# Editing an antibody Fv against a bacterial ribonuclease HI

The target was a bacterial ribonuclease HI family protein.

Target sequence: MKAFIDGASRGNPGPASTGVQLLDDSGAVLKEHGRTLGVQTNNVAEYEALLDALRLAKDLGATELLVHSDSLLLVKQVQGEYRVKNAGLALLKAKAAALIREFSVVKLVHVRRELNKDADRLANMALDGTPI

Starting Fv, numbered sequentially along each chain: VH: EVQLVESGGGLVQPGGSLRLSCAASGFTFSKYDMHWVRQAPGKGLEWVASIDILFNVRYYADSVKGRFTISADTSKNTAYLQMNSLRAEDTAVYYCARSLTITSILAAYWGQGTLVTVSS VL: DIQMTQSPSSLSASVGDRVTITCRASQSIDGSLAWYQQKPGKAPKLLIYSATTLQSGVPSRFSGSRSGTDFTLTISSLQPEDFATYYCQQSYYTTATFGQGTKVEIK

Backbone model:
Amino acid sequence: MKAFIDGASRGNPGPASTGVQLLDDSGAVLKEHGRTLGVQTNNVAEYEALLDALRLAKDLGATELLVHSDSLLLVKQVQGEYRVKNAGLALLKAKAAALIREFSVVKLVHVRRELNKDADRLANMALDGTPI
Amino acid sequence: EVQLVESGGGLVQPGGSLRLSCAASGFTFSKYDMHWVRQAPGKGLEWVASIDILFNVRYYADSVKGRFTISADTSKNTAYLQMNSLRAEDTAVYYCARSLTITSILAAYWGQGTLVTVSS
Amino acid sequence: DIQMTQSPSSLSASVGDRVTITCRASQSIDGSLAWYQQKPGKAPKLLIYSATTLQSGVPSRFSGSRSGTDFTLTISSLQPEDFATYYCQQSYYTTATFGQGTKVEIK
Repeated sequence: MKAFIDGASRGNPGPASTGVQLLDDSGAVLKEHGRTLGVQTNNVAEYEALLDALRLAKDLGATELLVHSDSLLLVKQVQGEYRVKNAGLALLKAKAAALIREFSVVKLVHVRRELNKDADRLANMALDGTPI
Repeated sequence: EVQLVESGGGLVQPGGSLRLSCAASGFTFSKYDMHWVRQAPGKGLEWVASIDILFNVRYYADSVKGRFTISADTSKNTAYLQMNSLRAEDTAVYYCARSLTITSILAAYWGQGTLVTVSS
Repeated sequence: DIQMTQSPSSLSASVGDRVTITCRASQSIDGSLAWYQQKPGKAPKLLIYSATTLQSGVPSRFSGSRSGTDFTLTISSLQPEDFATYYCQQSYYTTATFGQGTKVEIK
């Protein structure tokens, strides 16, 4: 299973949301999701998008998940290459780590924004109140 | 011990085709990323292609898109580079490499290389 | 594409010298930079990743540093086995790019 995730924040901090698209191995869309977060930073929104993707993928029975994100910070912190100094982000990373342990494999890959447009649109649709 | 052995290099005419093999041992082949990196004689390193074997995700340098295909056969623990429409500028030593860890994309373990010469 | 510009292209040094090689990225890559060593007729060897982290088995005389988009490899006291060509590589995307290399020669 593959996931594309995006966290949006209008103002950083500002009105924030998650966008998640889940695909099967053939590229068919299994699930599209958006959720508002209230006022949050962009980094919090990115972590919340990862948590949403992990929960949704688990509910769909996935055991192996490739997560695409245009946030280098998220990818590197979850991979353990960057230290997490912010206490709020450390809590979110701990929640992500707990969910990741329920999978056989979770990989994160940093992608260009142009390759993450659907997740970005889903996050903005949630902020705009557009039904998904 | 991680071991990578490239083979299938040789002399080929422009417009020709060649398939390189990278035989892997000493690790769980299907869980790592594999890379092809080339080096023209007297020149620097150039990344060519990568594959995430587990998820079957493939990446190509712009210079080889549409001409080269990276693949893997998990039953043989072997990665391949199919090279079509070869050009003189494709002349290089081709290295295969394995990622540092299951989650890292960074090339860390390298084969000895195989020479491809494209000449009329 | 992210271009990596190394300097110098070559240098001559004596055993015991402090050697500094620089690499500049054409855009922000945060700390996503690796350094490789290559000896003639051999495959590259990973020295440093994430700009500053030494790979296992690499001597402590090697160090990496970062200032913005400028990255530095330092060899504090050059040894005979360190005469080689050094490459930087961005690992910001899977579509990796290398610097053109810096040849370190014996004086």

All structures and outcomes here came from computed predictions of the interface, not from measurements.

## Variant 1

VH Asp52Gln and VL Tyr92Ser were made in the starting design, the first reference. Asp52 had formed a salt bridge with target Lys107, while Tyr92 had rested against target Leu72 and His110 and made a backbone hydrogen bond to the latter.

The change was predicted to hurt binding badly, and the Fv could not be placed reliably. Losing either the charge or the ring could have been responsible.

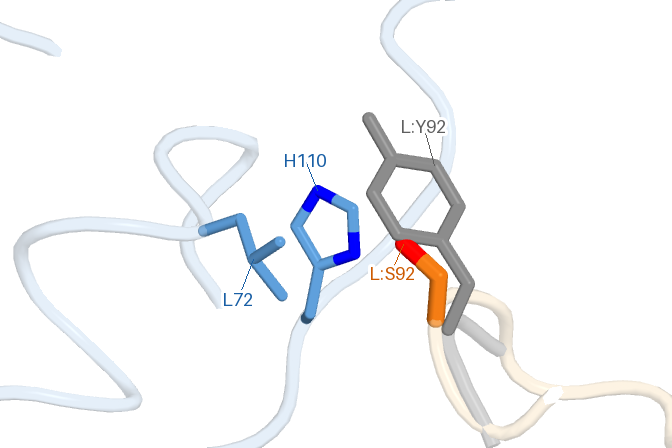
VL Tyr92Ser overlaid on the reference pose, with the old side chain gray, the new one orange, and target Leu72 and His110 blue. Each close-up shows one of several predicted models, with close polar atoms joined by dashes; the text follows the consensus of the predictions, so the two can differ.

## Variant 2

VH Ile102Glu and VL Tyr92Asp added acids to CDR-H3 and CDR-L3. Ile102 had only grazed target Lys107, whereas Tyr92 had lain against target Leu72 and His110.

Introduced into this binder, the pair was a large setback for predicted binding. No dependable complex emerged to show whether the added charge or the lost hydrophobic surface mattered.

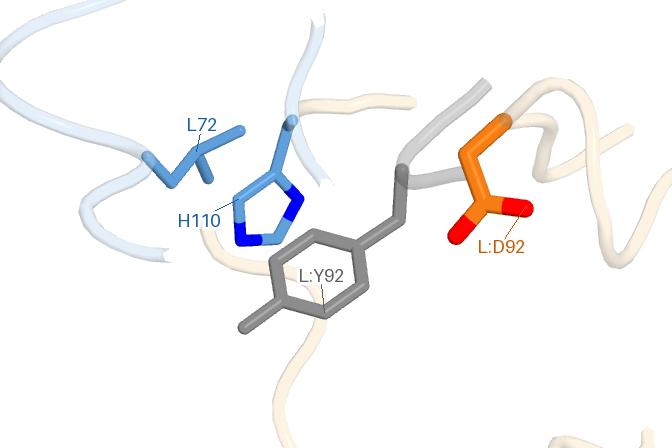
VL Tyr92Asp overlaid on the reference pose, beside target Leu72 and His110.

## Variant 3

VL Ser32Val and VL Ser50Tyr enlarged two small side chains. Ser32 had brushed target Leu72, Lys76 and Tyr82, and Ser50 had hydrogen-bonded to target Glu81.

The binder with these edits was predicted to fall far short of the reference, and its position was uncertain. A branched valine may have crowded the interface, though it was never tested alone.

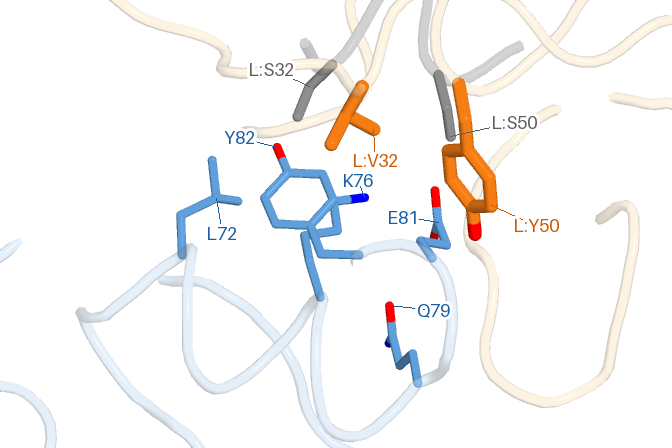
VL Ser32Val and Ser50Tyr overlaid on the reference pose, with target Leu72, Lys76, Gln79, Glu81 and Tyr82.

## Variant 4

VH Thr103Val was paired with VL Tyr92Asp. Thr103 had made a backbone hydrogen bond to target Gln79, and Tyr92 had contacted target Leu72 and His110.

The change sharply weakened modelled binding and left no trustworthy pose. Valine keeps threonine's shape but lacks its hydroxyl, so the more drastic edit at VL 92 seemed the likelier cause in this background.

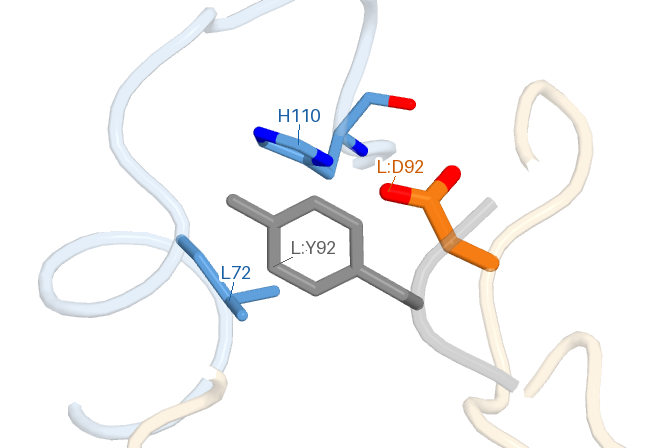
VL Tyr92Asp with target Leu72 and His110.

## Variant 5

VH Ile102Glu and VL Thr94Ile altered residues on the fringe of the interface. Ile102 had lightly touched target Lys107, as Thr94 had target Val109.

In this binder, the edits were a predicted setback, though a milder one than the earlier variants. The Fv had no well-defined placement, and such faint original contacts did not explain the loss.

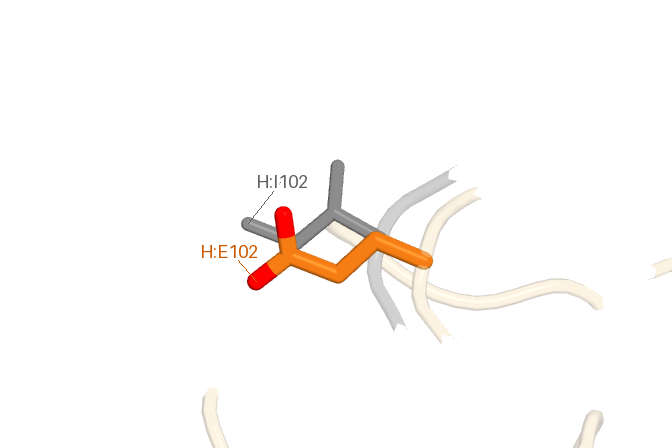
VH Ile102Glu, with no target residue close enough to draw.

## Variant 6

VL Thr52Ser accompanied VL Tyr92Asp. Thr52, in CDR-L2, had made no consistent contact with the target, while Tyr92 had sat against target Leu72 and His110.

The binder with this pair fell far below the reference in predicted binding, without a credible pose. Since the threonine edit was conservative, the result suggested that this reference tolerated Asp92 poorly.

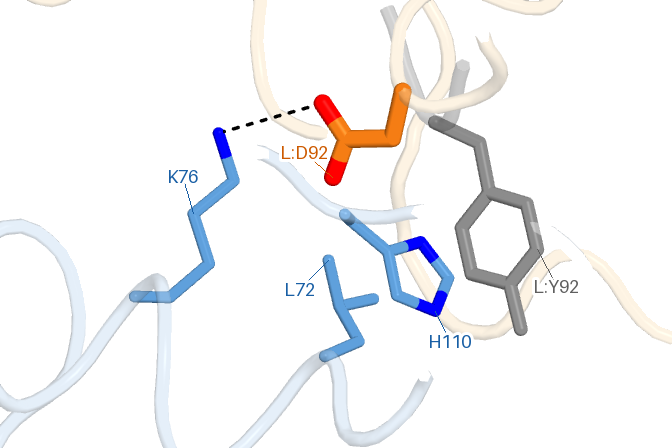
VL Tyr92Asp with target Leu72, Lys76 and His110.

## Variant 7

VH Ile102Glu was combined with VL Ser50Tyr. Ile102 had just reached target Lys107, and Ser50 had hydrogen-bonded to target Glu81.

The change was about neutral for predicted binding, so the starting design remained the reference. Glu102 only skimmed Lys107, forming no salt bridge. Tyr50 kept the hydrogen bond to Glu81 and also leaned against that residue. Elsewhere, VL Asp1 gained a salt bridge with target Arg112, and VL Asp30 lost its hydrogen bond to target Tyr82.

Gains and losses may have cancelled. That both edits were tolerated here cast suspicion on their earlier partners, VL Ser32Val and VL Thr94Ile.

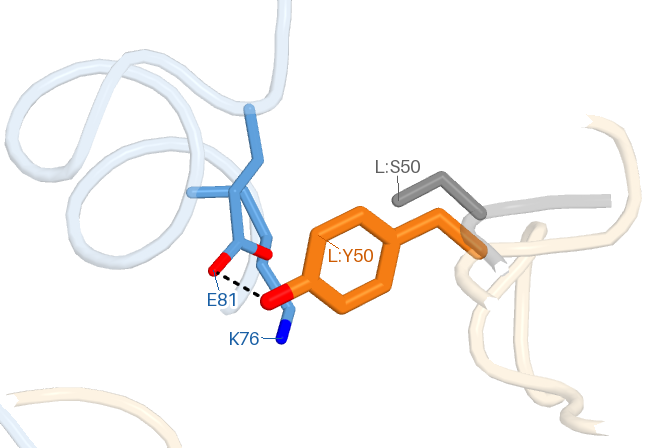
VL Ser50Tyr with target Lys76 and Glu81.

## Variant 8

VH Phe55Tyr came with VH Ile102Leu. Phe55, in CDR-H2, had nestled against target strand residues Glu64, Leu65, Leu66 and Lys107, while Ile102 had scarcely met that lysine.

Introduced together, the edits were a major setback for computed binding, and no reliable complex was found. Tyrosine's hydroxyl is costly to bury without a partner, which may have mattered here, although the leucine could not be excluded.

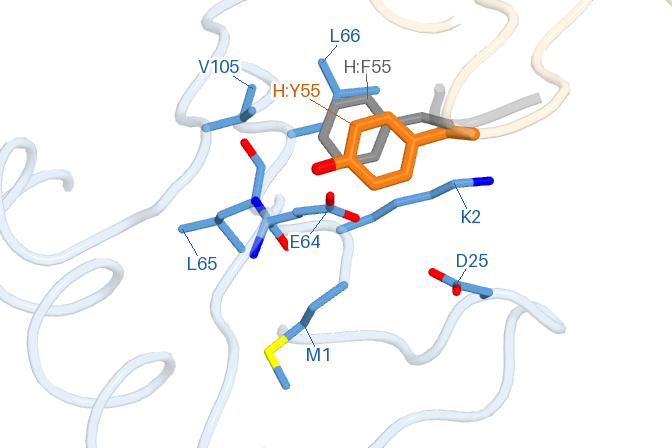
VH Phe55Tyr overlaid on the reference pose, with target residues including Glu64, Leu65, Leu66 and Val105.

## Variant 9

VH Asp52Tyr and VH Phe55Trp added bulk to CDR-H2. Asp52 had paired with target Lys107, and Phe55 had covered that lysine and target Glu64, Leu65 and Leu66.

The binder with these edits was predicted to underperform the reference by a wide margin. Its pose was unresolved. Tyrosine cannot supply a salt bridge, and the larger rings may also have overfilled the space against the strands.

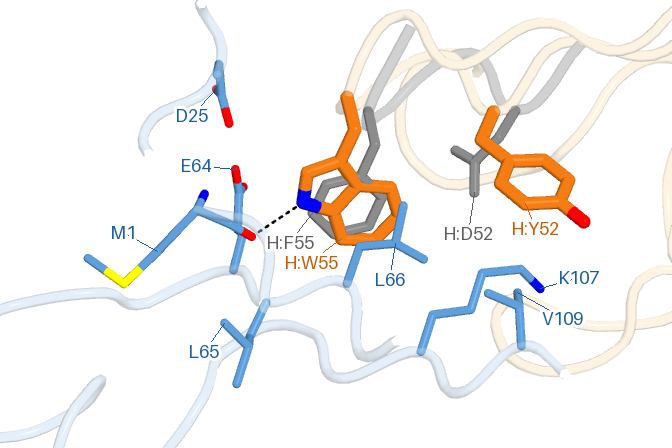
VH Phe55Trp and Asp52Tyr, with target residues including Glu64, Leu65, Leu66 and Lys107.

## Variant 10

VH Asp52Asn and VH Leu54Phe changed the same loop. Asp52 had bridged to target Lys107, and Leu54 had touched target Glu64 and Val105.

The change greatly hurt predicted binding and left the Fv's placement unclear. Asparagine is close to aspartate in size but neutral, so the result fitted a need for charge at VH 52. The bulkier phenylalanine offered another explanation.

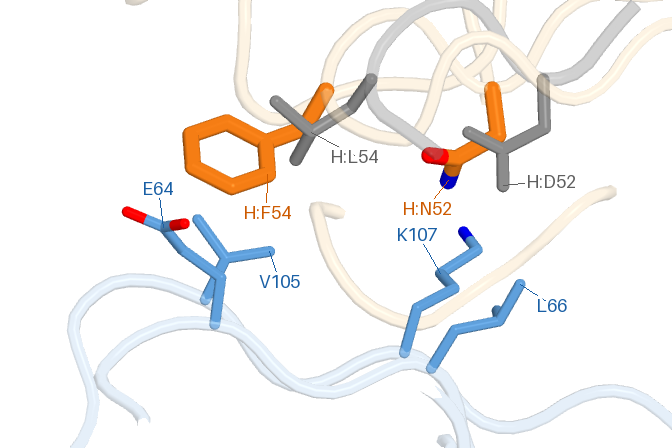
VH Leu54Phe and Asp52Asn with target Glu64, Leu66, Val105 and Lys107.

## Variant 11

VH Phe55Gly and VL Tyr93His replaced an aromatic residue in each chain. Phe55 had lain across target Glu64, Leu65, Leu66 and Lys107, and Tyr93 along target His110, Val111 and Arg112.

In this binder, the pair was a severe predicted setback, with no convincing pose. Glycine removes the side chain and histidine is smaller than tyrosine, so lost packing was a plausible cause.

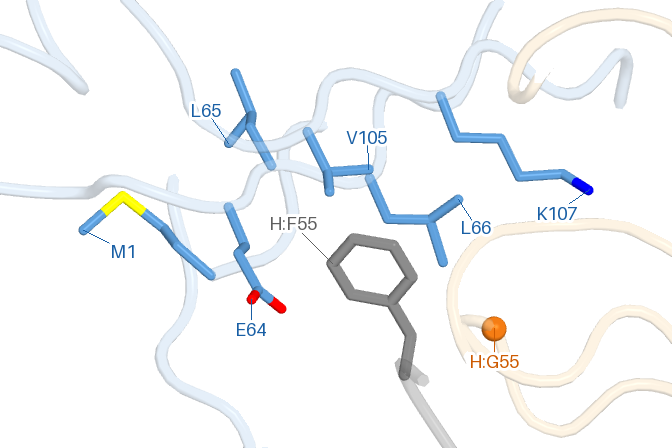
VH Phe55Gly with target Met1, Glu64, Leu65, Leu66, Val105 and Lys107.

## Variant 12

VL Ser50Tyr and VL Tyr92Asp were made together. Ser50 had hydrogen-bonded to target Glu81, and Tyr92 had contacted target Leu72 and His110.

The binder with both edits was predicted to outbind the reference by a wide margin, and it became the new reference. Its pose shifted. Tyr50 now pressed against target Leu72, Lys76 and Glu81 and hydrogen-bonded to target Gln79, while Asp92 formed a salt bridge with target Arg112.

Nearby, VL Tyr49 gained a hydrogen bond to target Glu81, and VL Tyr93 traded its packing against target His110 for Leu66 and His68. VH Leu54 left target Glu64, and VL Asp30 lost its bond to target Tyr82.

Neither edit had helped with other partners. One reading is that Tyr50 took over the job of covering Leu72, allowing a pose in which the acid at VL 92 could reach an arginine.

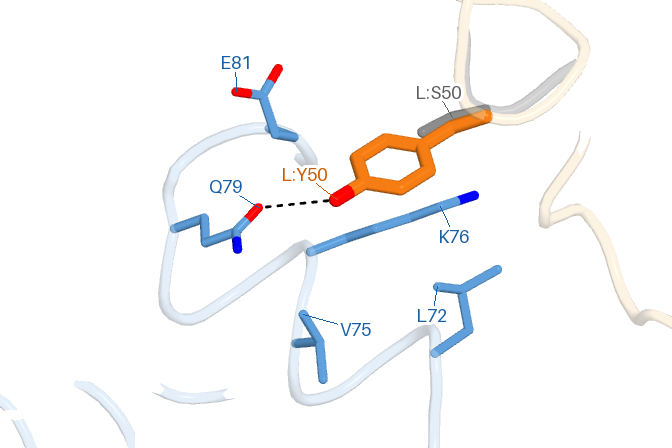
VL Ser50Tyr, with the old binder overlaid on the new pose, beside target Leu72, Val75, Lys76, Gln79 and Glu81.

## Variant 13

VH Phe55Leu and VL Asp92Asn were made in the new reference. Phe55 had still rested on target Glu64, Leu65, Leu66 and Lys107, and Asp92 had paired with target Arg112.

The change was computed to hurt binding heavily, and no pose could be trusted. Leucine lacks the flat ring and asparagine lacks the charge, so either edit might have loosened an anchor.

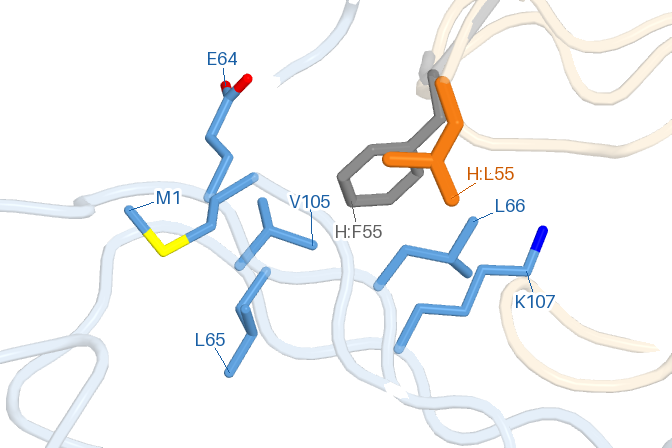
VH Phe55Leu overlaid on the reference pose, with target residues including Glu64, Leu65, Leu66 and Lys107.

## Variant 14

VH Ile102Gly and VH Thr103Met changed neighbours in CDR-H3. Ile102 had made only glancing contact with target Lys107, and Thr103 had made a backbone hydrogen bond to target Gln79.

Introduced into this binder, the edits were an improvement for predicted binding, and both were carried forward. Gly102 just grazed target Val109, and Met103 made no lasting contact. VL Asp92 gained a hydrogen bond to the backbone of target Arg112, while VL Tyr50 lost its bond to target Gln79 and its packing against Glu81.

These contacts did not readily explain the gain. Glycine's flexibility may have let the loop settle more comfortably, but neither edit was isolated.

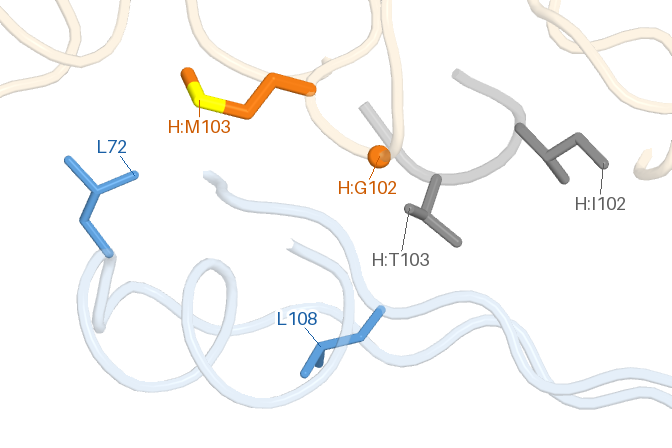
VH Thr103Met and Ile102Gly, with the old binder overlaid on the new pose, beside target Leu72 and Leu108.

## Variant 15

VL Thr53Ile and VL Thr95Leu swapped polar side chains for hydrophobic ones. In the updated reference, Thr53 had hydrogen-bonded to target Tyr82, and Thr95 to target Arg112.

The binder with this pair trailed far behind the reference in predicted binding and could not be positioned with confidence. Neither new side chain can form hydrogen bonds, so one or both hydroxyls probably mattered.

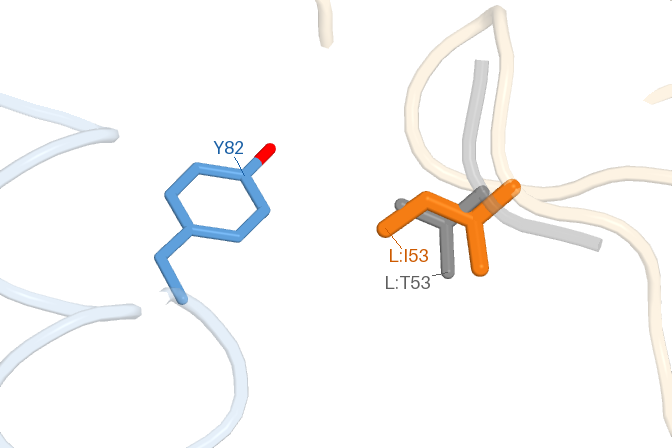
VL Thr53Ile with target Tyr82.

## Variant 16

VL Tyr93His and VL Thr95Ala trimmed CDR-L3. Tyr93 had packed against target Leu66 and Val109, with a backbone-to-backbone hydrogen bond to target His110. Thr95 had hydrogen-bonded to target Arg112.

The change was predicted to hurt binding greatly and was not kept. His93 retained Val109 and the backbone bond but lost Leu66, and Ala95 had no stable contact. VH Met103 gained a backbone hydrogen bond to target Gln79, and VL Tyr50 regained its own bond there. These apparently could not offset the losses in CDR-L3, though each edit's share remained unknown.

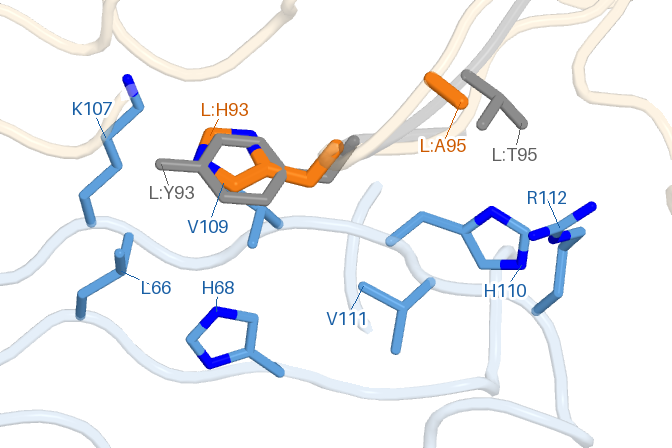
VL Tyr93His and Thr95Ala, with target residues including Leu66, Val109, His110 and Arg112.

## The final design

Variant 14 was the best overall, with a confidently modelled interface and far better predicted binding than the start. It carried VL Ser50Tyr, VL Tyr92Asp, VH Ile102Gly and VH Thr103Met.

Final Fv: VH: EVQLVESGGGLVQPGGSLRLSCAASGFTFSKYDMHWVRQAPGKGLEWVASIDILFNVRYYADSVKGRFTISADTSKNTAYLQMNSLRAEDTAVYYCARSLTGMSILAAYWGQGTLVTVSS VL: DIQMTQSPSSLSASVGDRVTITCRASQSIDGSLAWYQQKPGKAPKLLIYYATTLQSGVPSRFSGSRSGTDFTLTISSLQPEDFATYYCQQSDYTTATFGQGTKVEIK

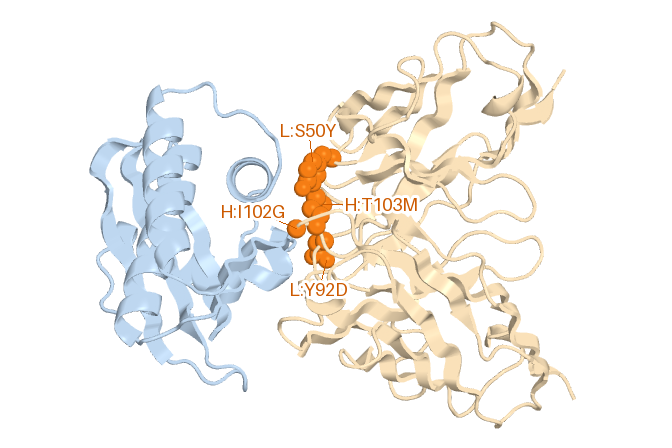
The final complex, with the target pale blue, the binder pale orange, and side chains that differ from the start as orange spheres.

## What this target wants

Along the target's strands, the predictions favored acids at VH 33 and 52 for target Lys107, leucine at VH 54 against target Val105, and phenylalanine at VH 55 over target Glu64, Leu65 and Leu66. Every variant that replaced VH Asp52 or Phe55 fared far worse, although each carried a second edit.

In VL, they favored tyrosine at 50, against target Leu72, Lys76 and Tyr82, together with aspartate at 92, facing target Arg112. They also favored keeping VL Tyr93 on target Leu66 and Val109, and small hydrogen-bonding side chains at VL 53 and 95 for target Tyr82 and Arg112. VH 102 and 103 needed little direct contact, and glycine with methionine did best there.

The predictions argued against neutralizing the acids at VH 52 or VL 92, reshaping the rings at VH 55 or VL 93, removing those threonine hydroxyls, and introducing VL Asp92 without VL Tyr50.